# Nanobody substitutions against zebrafish NUDT18

The target was the 8-oxo-dGDP phosphatase NUDT18 from Danio rerio: MDSQSSILEENLEKILRGEGLEFDSVAEQVDPVTLRKNVCYIVGAVIFNSKEEVLMVQEAKRECYGRWYLPAGRMEECESILEALQREVREEAGIDCQPITLLLVQEQGPRWVRFIFLAEETGGSLKTTAEADDESLQAHWWDRKSPLPLRAHDILSLIDAGLKYRRNPWFPVTQPVDFPCHVVCQRLFLTFISSRADADDRLWLLMSNNNTSHHPRLPIVVSFRTYISKAVSKLIEDCMPSSYISVHIRGILGVQHNGRIPGKTDGICFNTLVLLENTEEGAEIGSPPSLETDCYRWQEVTNQGLKAKIIERIKDGSVLPFQSL

Starting nanobody, numbered sequentially along the chain: QVQLQESGGGLVQAGGSLRLSCTTSGFTFSYYAFSWFRQAPGEEREFVGAISGSGGYTDYADSVKGRFTISRDNAKNTFYLQMNSLKTEDTAVYYCAKDIFGYSYGLTDSWFDYWGQGTQVTVSS

All structures and binding changes were computed predictions, and none was checked by measurement.

1. The first mutant changed binder phenylalanine 34 to methionine in CDR1 and tryptophan 111 to tyrosine in CDR3. Phe34 had no steady target contact, while Trp111 rested on target Leu104 and Pro321. The substitutions left the nanobody an equally good predicted binder, so the starting design remained the reference, the best design so far. Tyr111 kept only Pro321, and binder Ser110 gained a hydrogen bond to target Gln323, perhaps offsetting the lost packing.

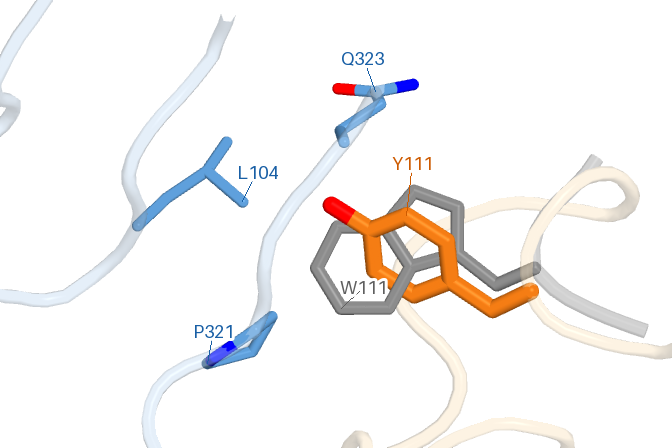
Tryptophan 111 to tyrosine, with the old side chain gray, the new one orange, and target Leu104, Pro321 and Gln323 blue. In every panel, a dashed line is a polar contact in that particular model; the description keeps to bonds found in a majority of the models.

2. This mutant combined glycine 106 to proline with tryptophan 111 to tyrosine, both in CDR3. Of the old residues, only Trp111 steadily touched the target. The pair was flagged as making little difference to predicted affinity and was dropped. Pro106 made no lasting contact, and Tyr111 retained target Leu104 and Pro321, suggesting that a smaller ring could cover this nonpolar patch.

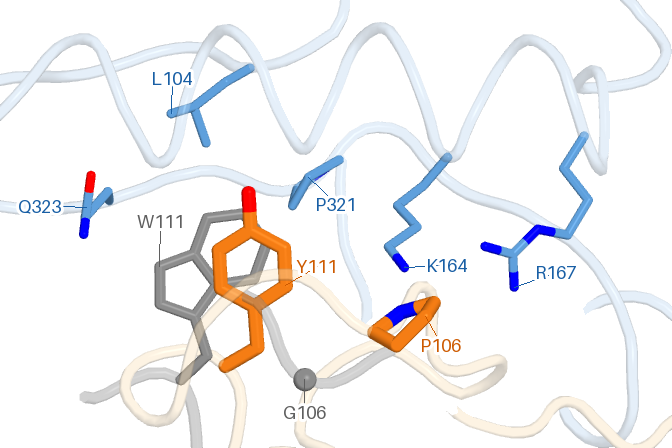
Tryptophan 111 to tyrosine and glycine 106 to proline, with target Leu104, Lys164, Arg167 and Pro321.

3. Binder tryptophan 111 to phenylalanine alone replaced the ring lying against target Leu104 and Pro321. Predicted binding after the substitution was stronger, and the mutant became the reference. Phe111 kept both partners, binder Ser110 hydrogen-bonded to target Gln323, and binder Leu107 left target Lys164. The contacts did not clearly explain the gain, since mutant 1 had formed the same bond.

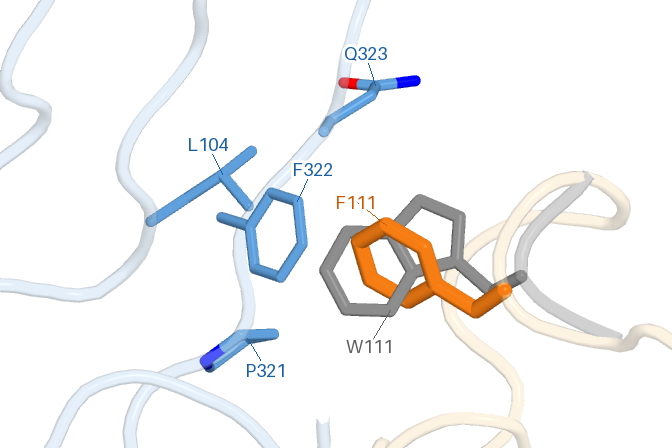
Tryptophan 111 to phenylalanine, with target Leu104, Pro321, Phe322 and Gln323.

4. In CDR3, aspartate 99 to glutamate accompanied phenylalanine 111 to tyrosine. Asp99 had no stable target partner, and Phe111 lay on target Leu104 and Pro321. Carrying both, the binder formed a modelled interaction that about matched that of the reference, which stayed. Glu99 remained unengaged and Tyr111 lost Leu104. Lengthening the acid apparently brought no partner within reach.

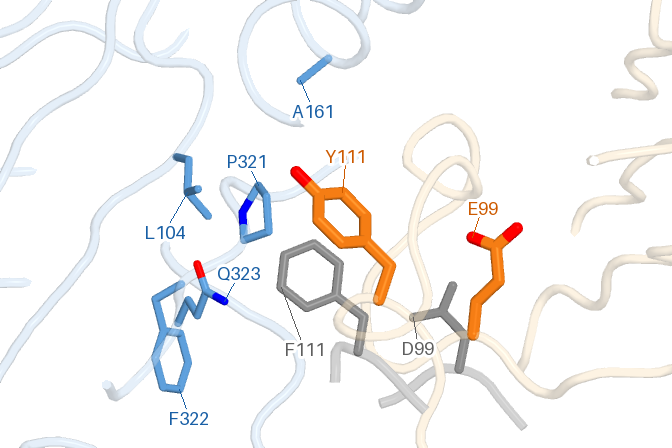
Phenylalanine 111 to tyrosine and aspartate 99 to glutamate, with target Leu104, Ala161 and Pro321.

5. Glycine 56 to arginine in CDR2 was paired with phenylalanine 111 to tyrosine. Gly56 had no steady contact, while Phe111 covered its nonpolar patch. The substitutions left the binder about equally good in the prediction and were not kept. Arg56 formed a salt bridge with target Glu312, and Tyr111 met target Pro321 and Gln323. Binder Tyr31 lost its hydrogen bond to target Ser195, so gains and losses may have cancelled.

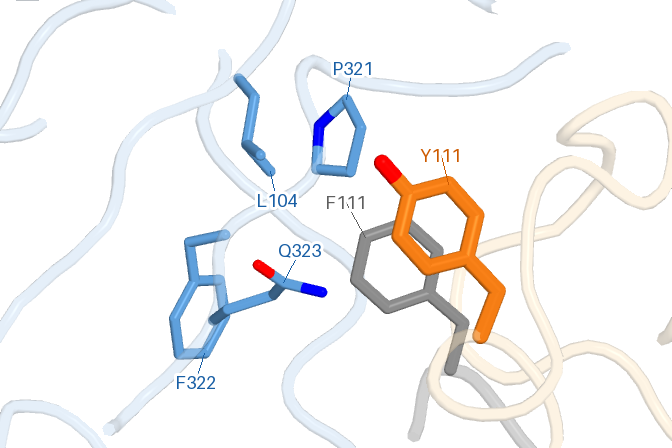
Phenylalanine 111 to tyrosine, with target Leu104, Pro321, Phe322 and Gln323.

6. This mutant changed tyrosine 105 to phenylalanine and phenylalanine 111 to tyrosine in CDR3. Tyr105 had leaned on target Lys164 and Trp170 and hydrogen-bonded to Asn168, while Phe111 touched target Leu104 and Pro321. The pair was flagged for a predicted affinity loss and discarded. Phe105 retained only Lys164, whereas Tyr111 preserved its position's contacts. Removing the hydrogen-bonding hydroxyl at 105 was a plausible cause, though it was not tested alone.

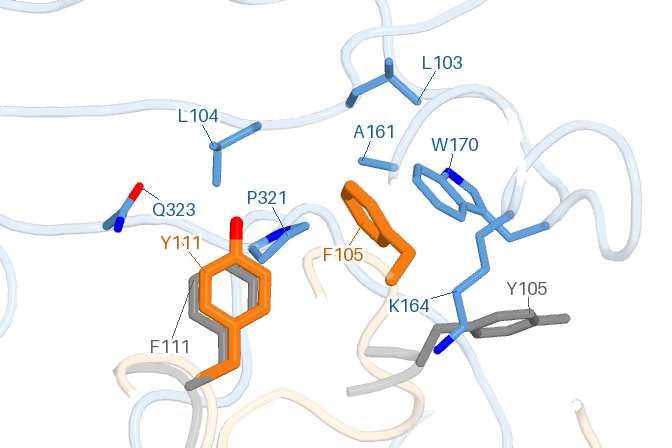
Tyrosine 105 to phenylalanine and phenylalanine 111 to tyrosine, with target Leu104, Lys164, Trp170 and Pro321.

7. Threonine 28 to lysine in CDR1 came with tyrosine 57 to arginine in CDR2. Thr28 had hydrogen-bonded to target Glu277, and Tyr57 had rested against target Asp316. Computed binding after these substitutions was stronger, making this the reference. Lys28 hydrogen-bonded to target Ser195 and, through its backbone, to Glu277. Arg57 bonded to the target backbone at Asn168 and Pro169. Both long, flexible donors probably reached sites their predecessors could not, but their contributions were not separated.

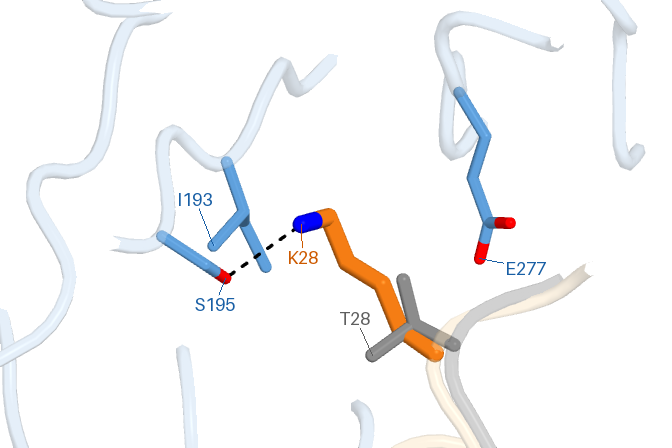
Threonine 28 to lysine, with target Ile193, Ser195 and Glu277.

8. Glycine 106 to proline was tried alone, at a CDR3 position without steady target contact. Carrying it, the binder formed an interaction predicted to match that of the reference, and it was set aside. Pro106 found no partner, although binder Lys28 gained a salt bridge to target Glu277 and binder Tyr32 lost its hydrogen bond to target His248. The loop seemed to tolerate a stiffer backbone.

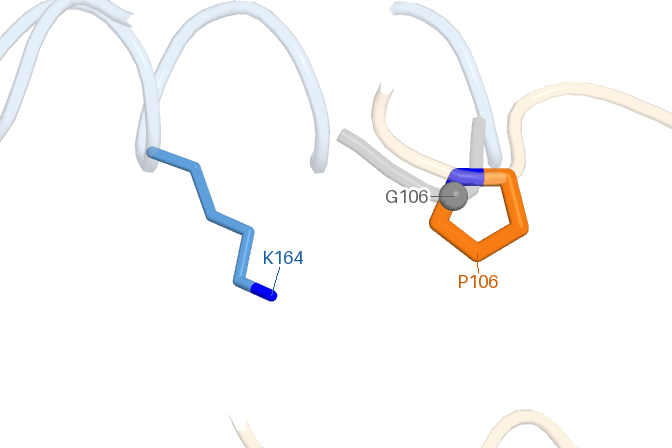
Glycine 106 to proline, with target Lys164.

9. This mutant combined glycine 56 to arginine, framework lysine 65 to glutamate, and phenylalanine 111 to tyrosine. Gly56 had grazed target Asp316, Lys65 had no lasting contact, and Phe111 lay on target Leu104 and Pro321. The substitutions left an equally good predicted binder and were dropped. Arg56 formed salt bridges with target Glu312 and Asp316, but Tyr111 made only glancing contact and binder Phe101 lost packing against target Arg250 and Gly251. Looser packing may have offset the charge pairing.

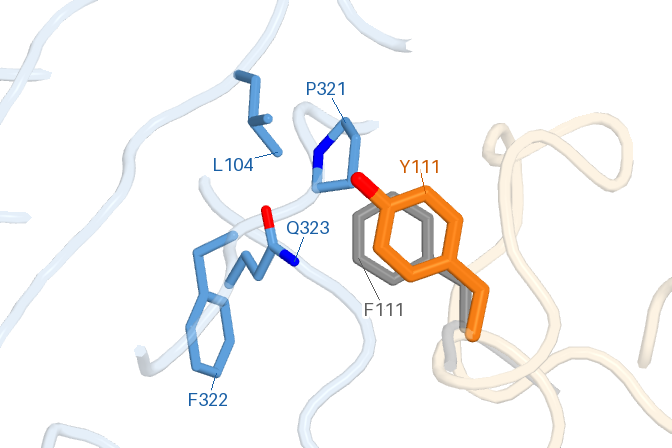
Phenylalanine 111 to tyrosine, with target Leu104, Pro321, Phe322 and Gln323.

10. Aspartate 59 to tyrosine replaced a CDR2 residue that lightly touched target Lys164. The substitution was flagged for a loss of predicted affinity, and the reference stood. Tyr59 settled against target Asn168, while binder Tyr32 and Phe111 lost target Leu275 and Leu104, respectively. The acid may have supplied a useful attraction to Lys164 that a bulky neutral ring could not.

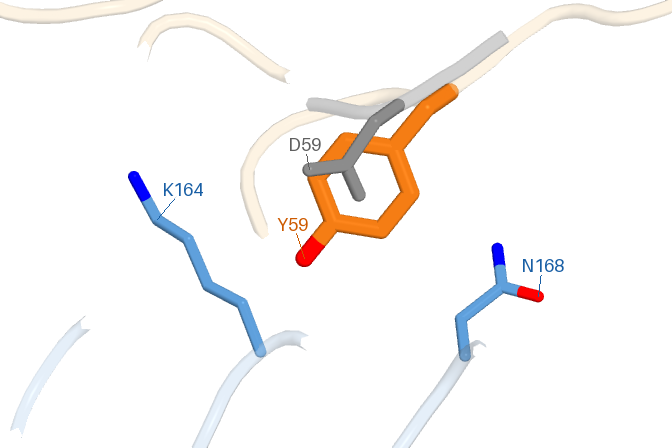
Aspartate 59 to tyrosine, with target Lys164 and Asn168.

11. Binder lysine 28 to threonine, arginine 57 to histidine and phenylalanine 111 to tyrosine were made together. On the target, Lys28 had engaged Ser195 and Glu277, Arg57 the backbone of Asn168 and Pro169, and Phe111 the nonpolar patch. Modelled binding afterwards was weaker, and none was kept. Thr28 bonded only to Glu277, His57 lay against target Asp316, and Tyr111 held only target Pro321. This largely undid mutant 7, consistent with a benefit from long basic side chains at 28, 57 or both.

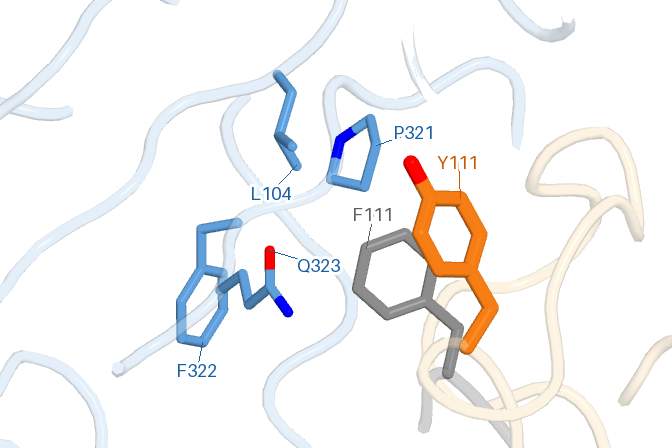
Phenylalanine 111 to tyrosine, with target Leu104, Pro321, Phe322 and Gln323.

12. This mutant changed phenylalanine 34 to methionine, lysine 98 to arginine and glycine 106 to proline. Lys98, in CDR3, had brushed target His248, and the others had no steady contact. Carrying all three, the binder formed a predicted interaction stronger than that of the reference, and replaced it. Arg98 made a salt bridge with target Glu277, which binder Lys28 released, while Met34 and Pro106 stayed unengaged. Arginine's broad charged group may have suited that acid, though no mutant isolated its effect.

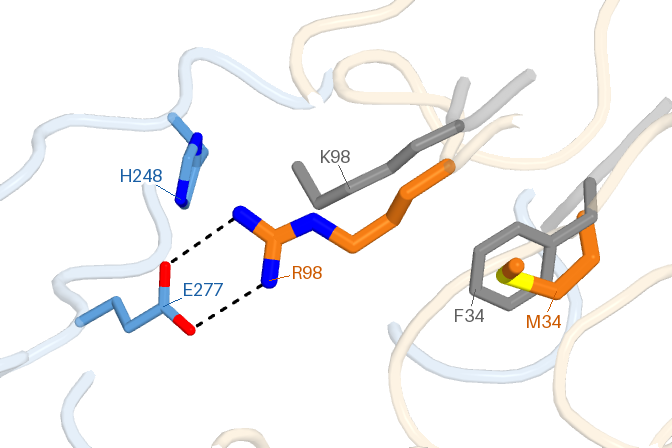
Lysine 98 to arginine and phenylalanine 34 to methionine, with target His248 and Glu277.

13. Glycine 53 to glutamate altered a CDR2 residue whose backbone hydrogen-bonded to that of target Lys315. The substitution left the nanobody a far weaker predicted binder and was rejected. Glu53 kept the bond and added a salt bridge to target Arg250, but the binder shifted, and its Ser52 and Tyr105 lost packing against target Asp316 and Lys164, respectively. This close backbone approach probably left too little room for a large side chain.

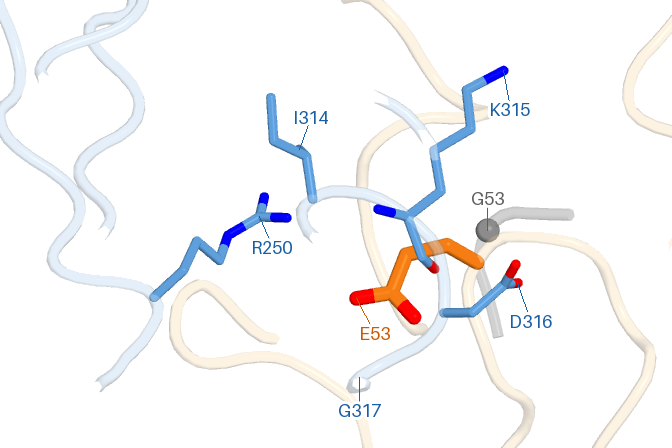
Glycine 53 to glutamate, with target Arg250, Ile314, Lys315 and Asp316.

14. Alanine 33 to serine in CDR1 accompanied phenylalanine 111 to tyrosine. Neither old residue steadily touched the target in the current reference. The pair was flagged for a slight predicted affinity gain and became the reference. Ser33 made no stable contact, Tyr111 skimmed target Gln323 and Ser324, and binder Ile100 gained packing against target His248. These small changes did not clearly explain the gain.

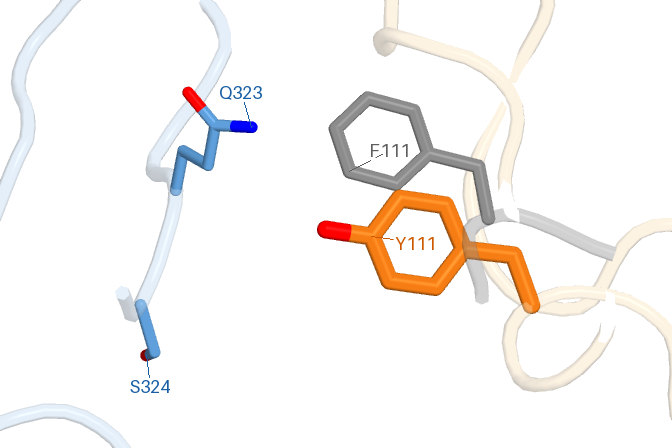
Phenylalanine 111 to tyrosine, with target Gln323 and Ser324.

15. Glycine 56 to arginine was combined with serine 110 to glutamate in CDR3, both at positions lacking steady contact. Expected binding after the substitutions was about the same, so the reference held. Arg56 again paired with target Glu312 and Asp316, and Glu110 only grazed target Ser324. The salt bridges may have barely repaid the cost of removing water from the charges.

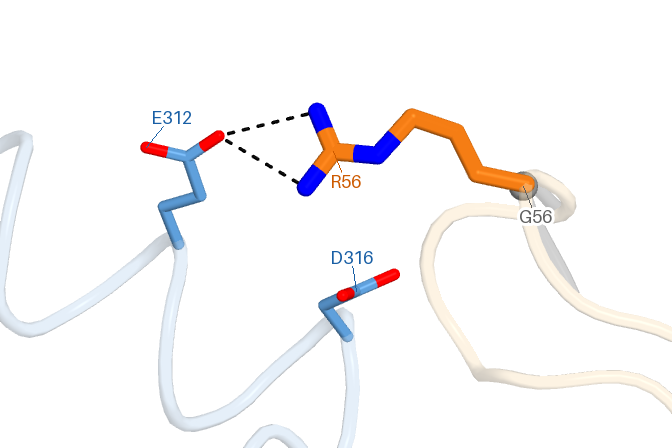
Glycine 56 to arginine, with target Glu312 and Asp316.

16. This mutant carried glycine 56 to arginine, phenylalanine 101 to tryptophan and serine 110 to glutamate. Only Phe101, in CDR3, had steady contacts, touching target Ile249 and bonding through its backbone to target Arg250. With these substitutions, the binder formed a computed interaction that about matched that of the reference, which was retained. Trp101 spanned target Ile249 and Phe322 without that backbone bond, Arg56 paired with the same acids, and Glu110 was unengaged. Extra ring contact may have merely balanced the lost bond.

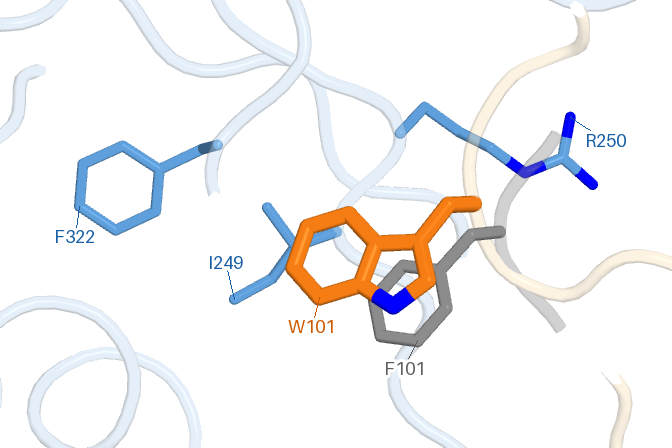
Phenylalanine 101 to tryptophan, with target Ile249, Arg250 and Phe322.

The best design was mutant 14, predicted to bind far better than the start, with a confidently modelled interface. It carried forward Lys28, Ser33, Met34, Arg57, Arg98, Pro106 and Tyr111.

Final sequence: QVQLQESGGGLVQAGGSLRLSCTTSGFKFSYYSMSWFRQAPGEEREFVGAISGSGGRTDYADSVKGRFTISRDNAKNTFYLQMNSLKTEDTAVYYCARDIFGYSYPLTDSYFDYWGQGTQVTVSS

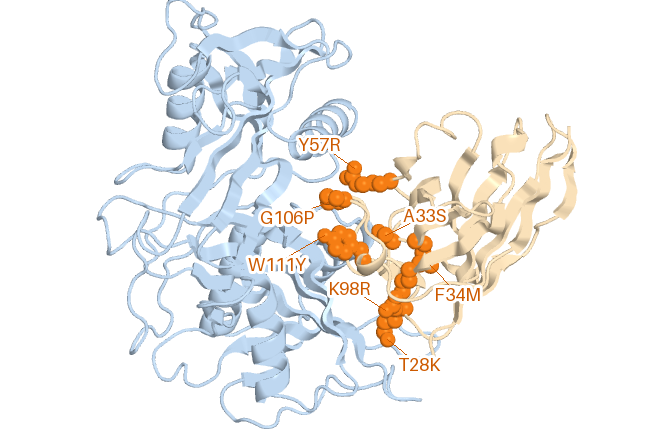
The final complex, with the target pale blue, the binder pale orange and side chains differing from the start as orange spheres.

Against this target, the predictions favored aromatic residues that both packed and hydrogen-bonded. Binder Tyr31 lay among target Ile193, Ile311 and Ile314 and bonded to Asp201, while binder Tyr32 bonded to target His248 and Glu277. Binder Phe101 covered target Ile249, and binder Tyr105 ended up bonded to the target backbone at Arg250 and Phe322. Favored designs also had long basic side chains: Lys28 beside target Ile193 and Ser194, Arg57 at target Pro169, Trp170 and Asp316, and Arg98 opposite target Glu277. They kept Gly53 against the backbone of target Lys315 and Asp59 near target Lys164. Binder position 111 accepted phenylalanine or tyrosine.

The predictions argued most strongly against glutamate at binder position 53, and also against tyrosine at 59 and combinations that removed the Tyr105 hydroxyl or shortened residues 28 and 57. Extra salt bridges were no guarantee, as no mutant carrying Arg56 improved predicted binding.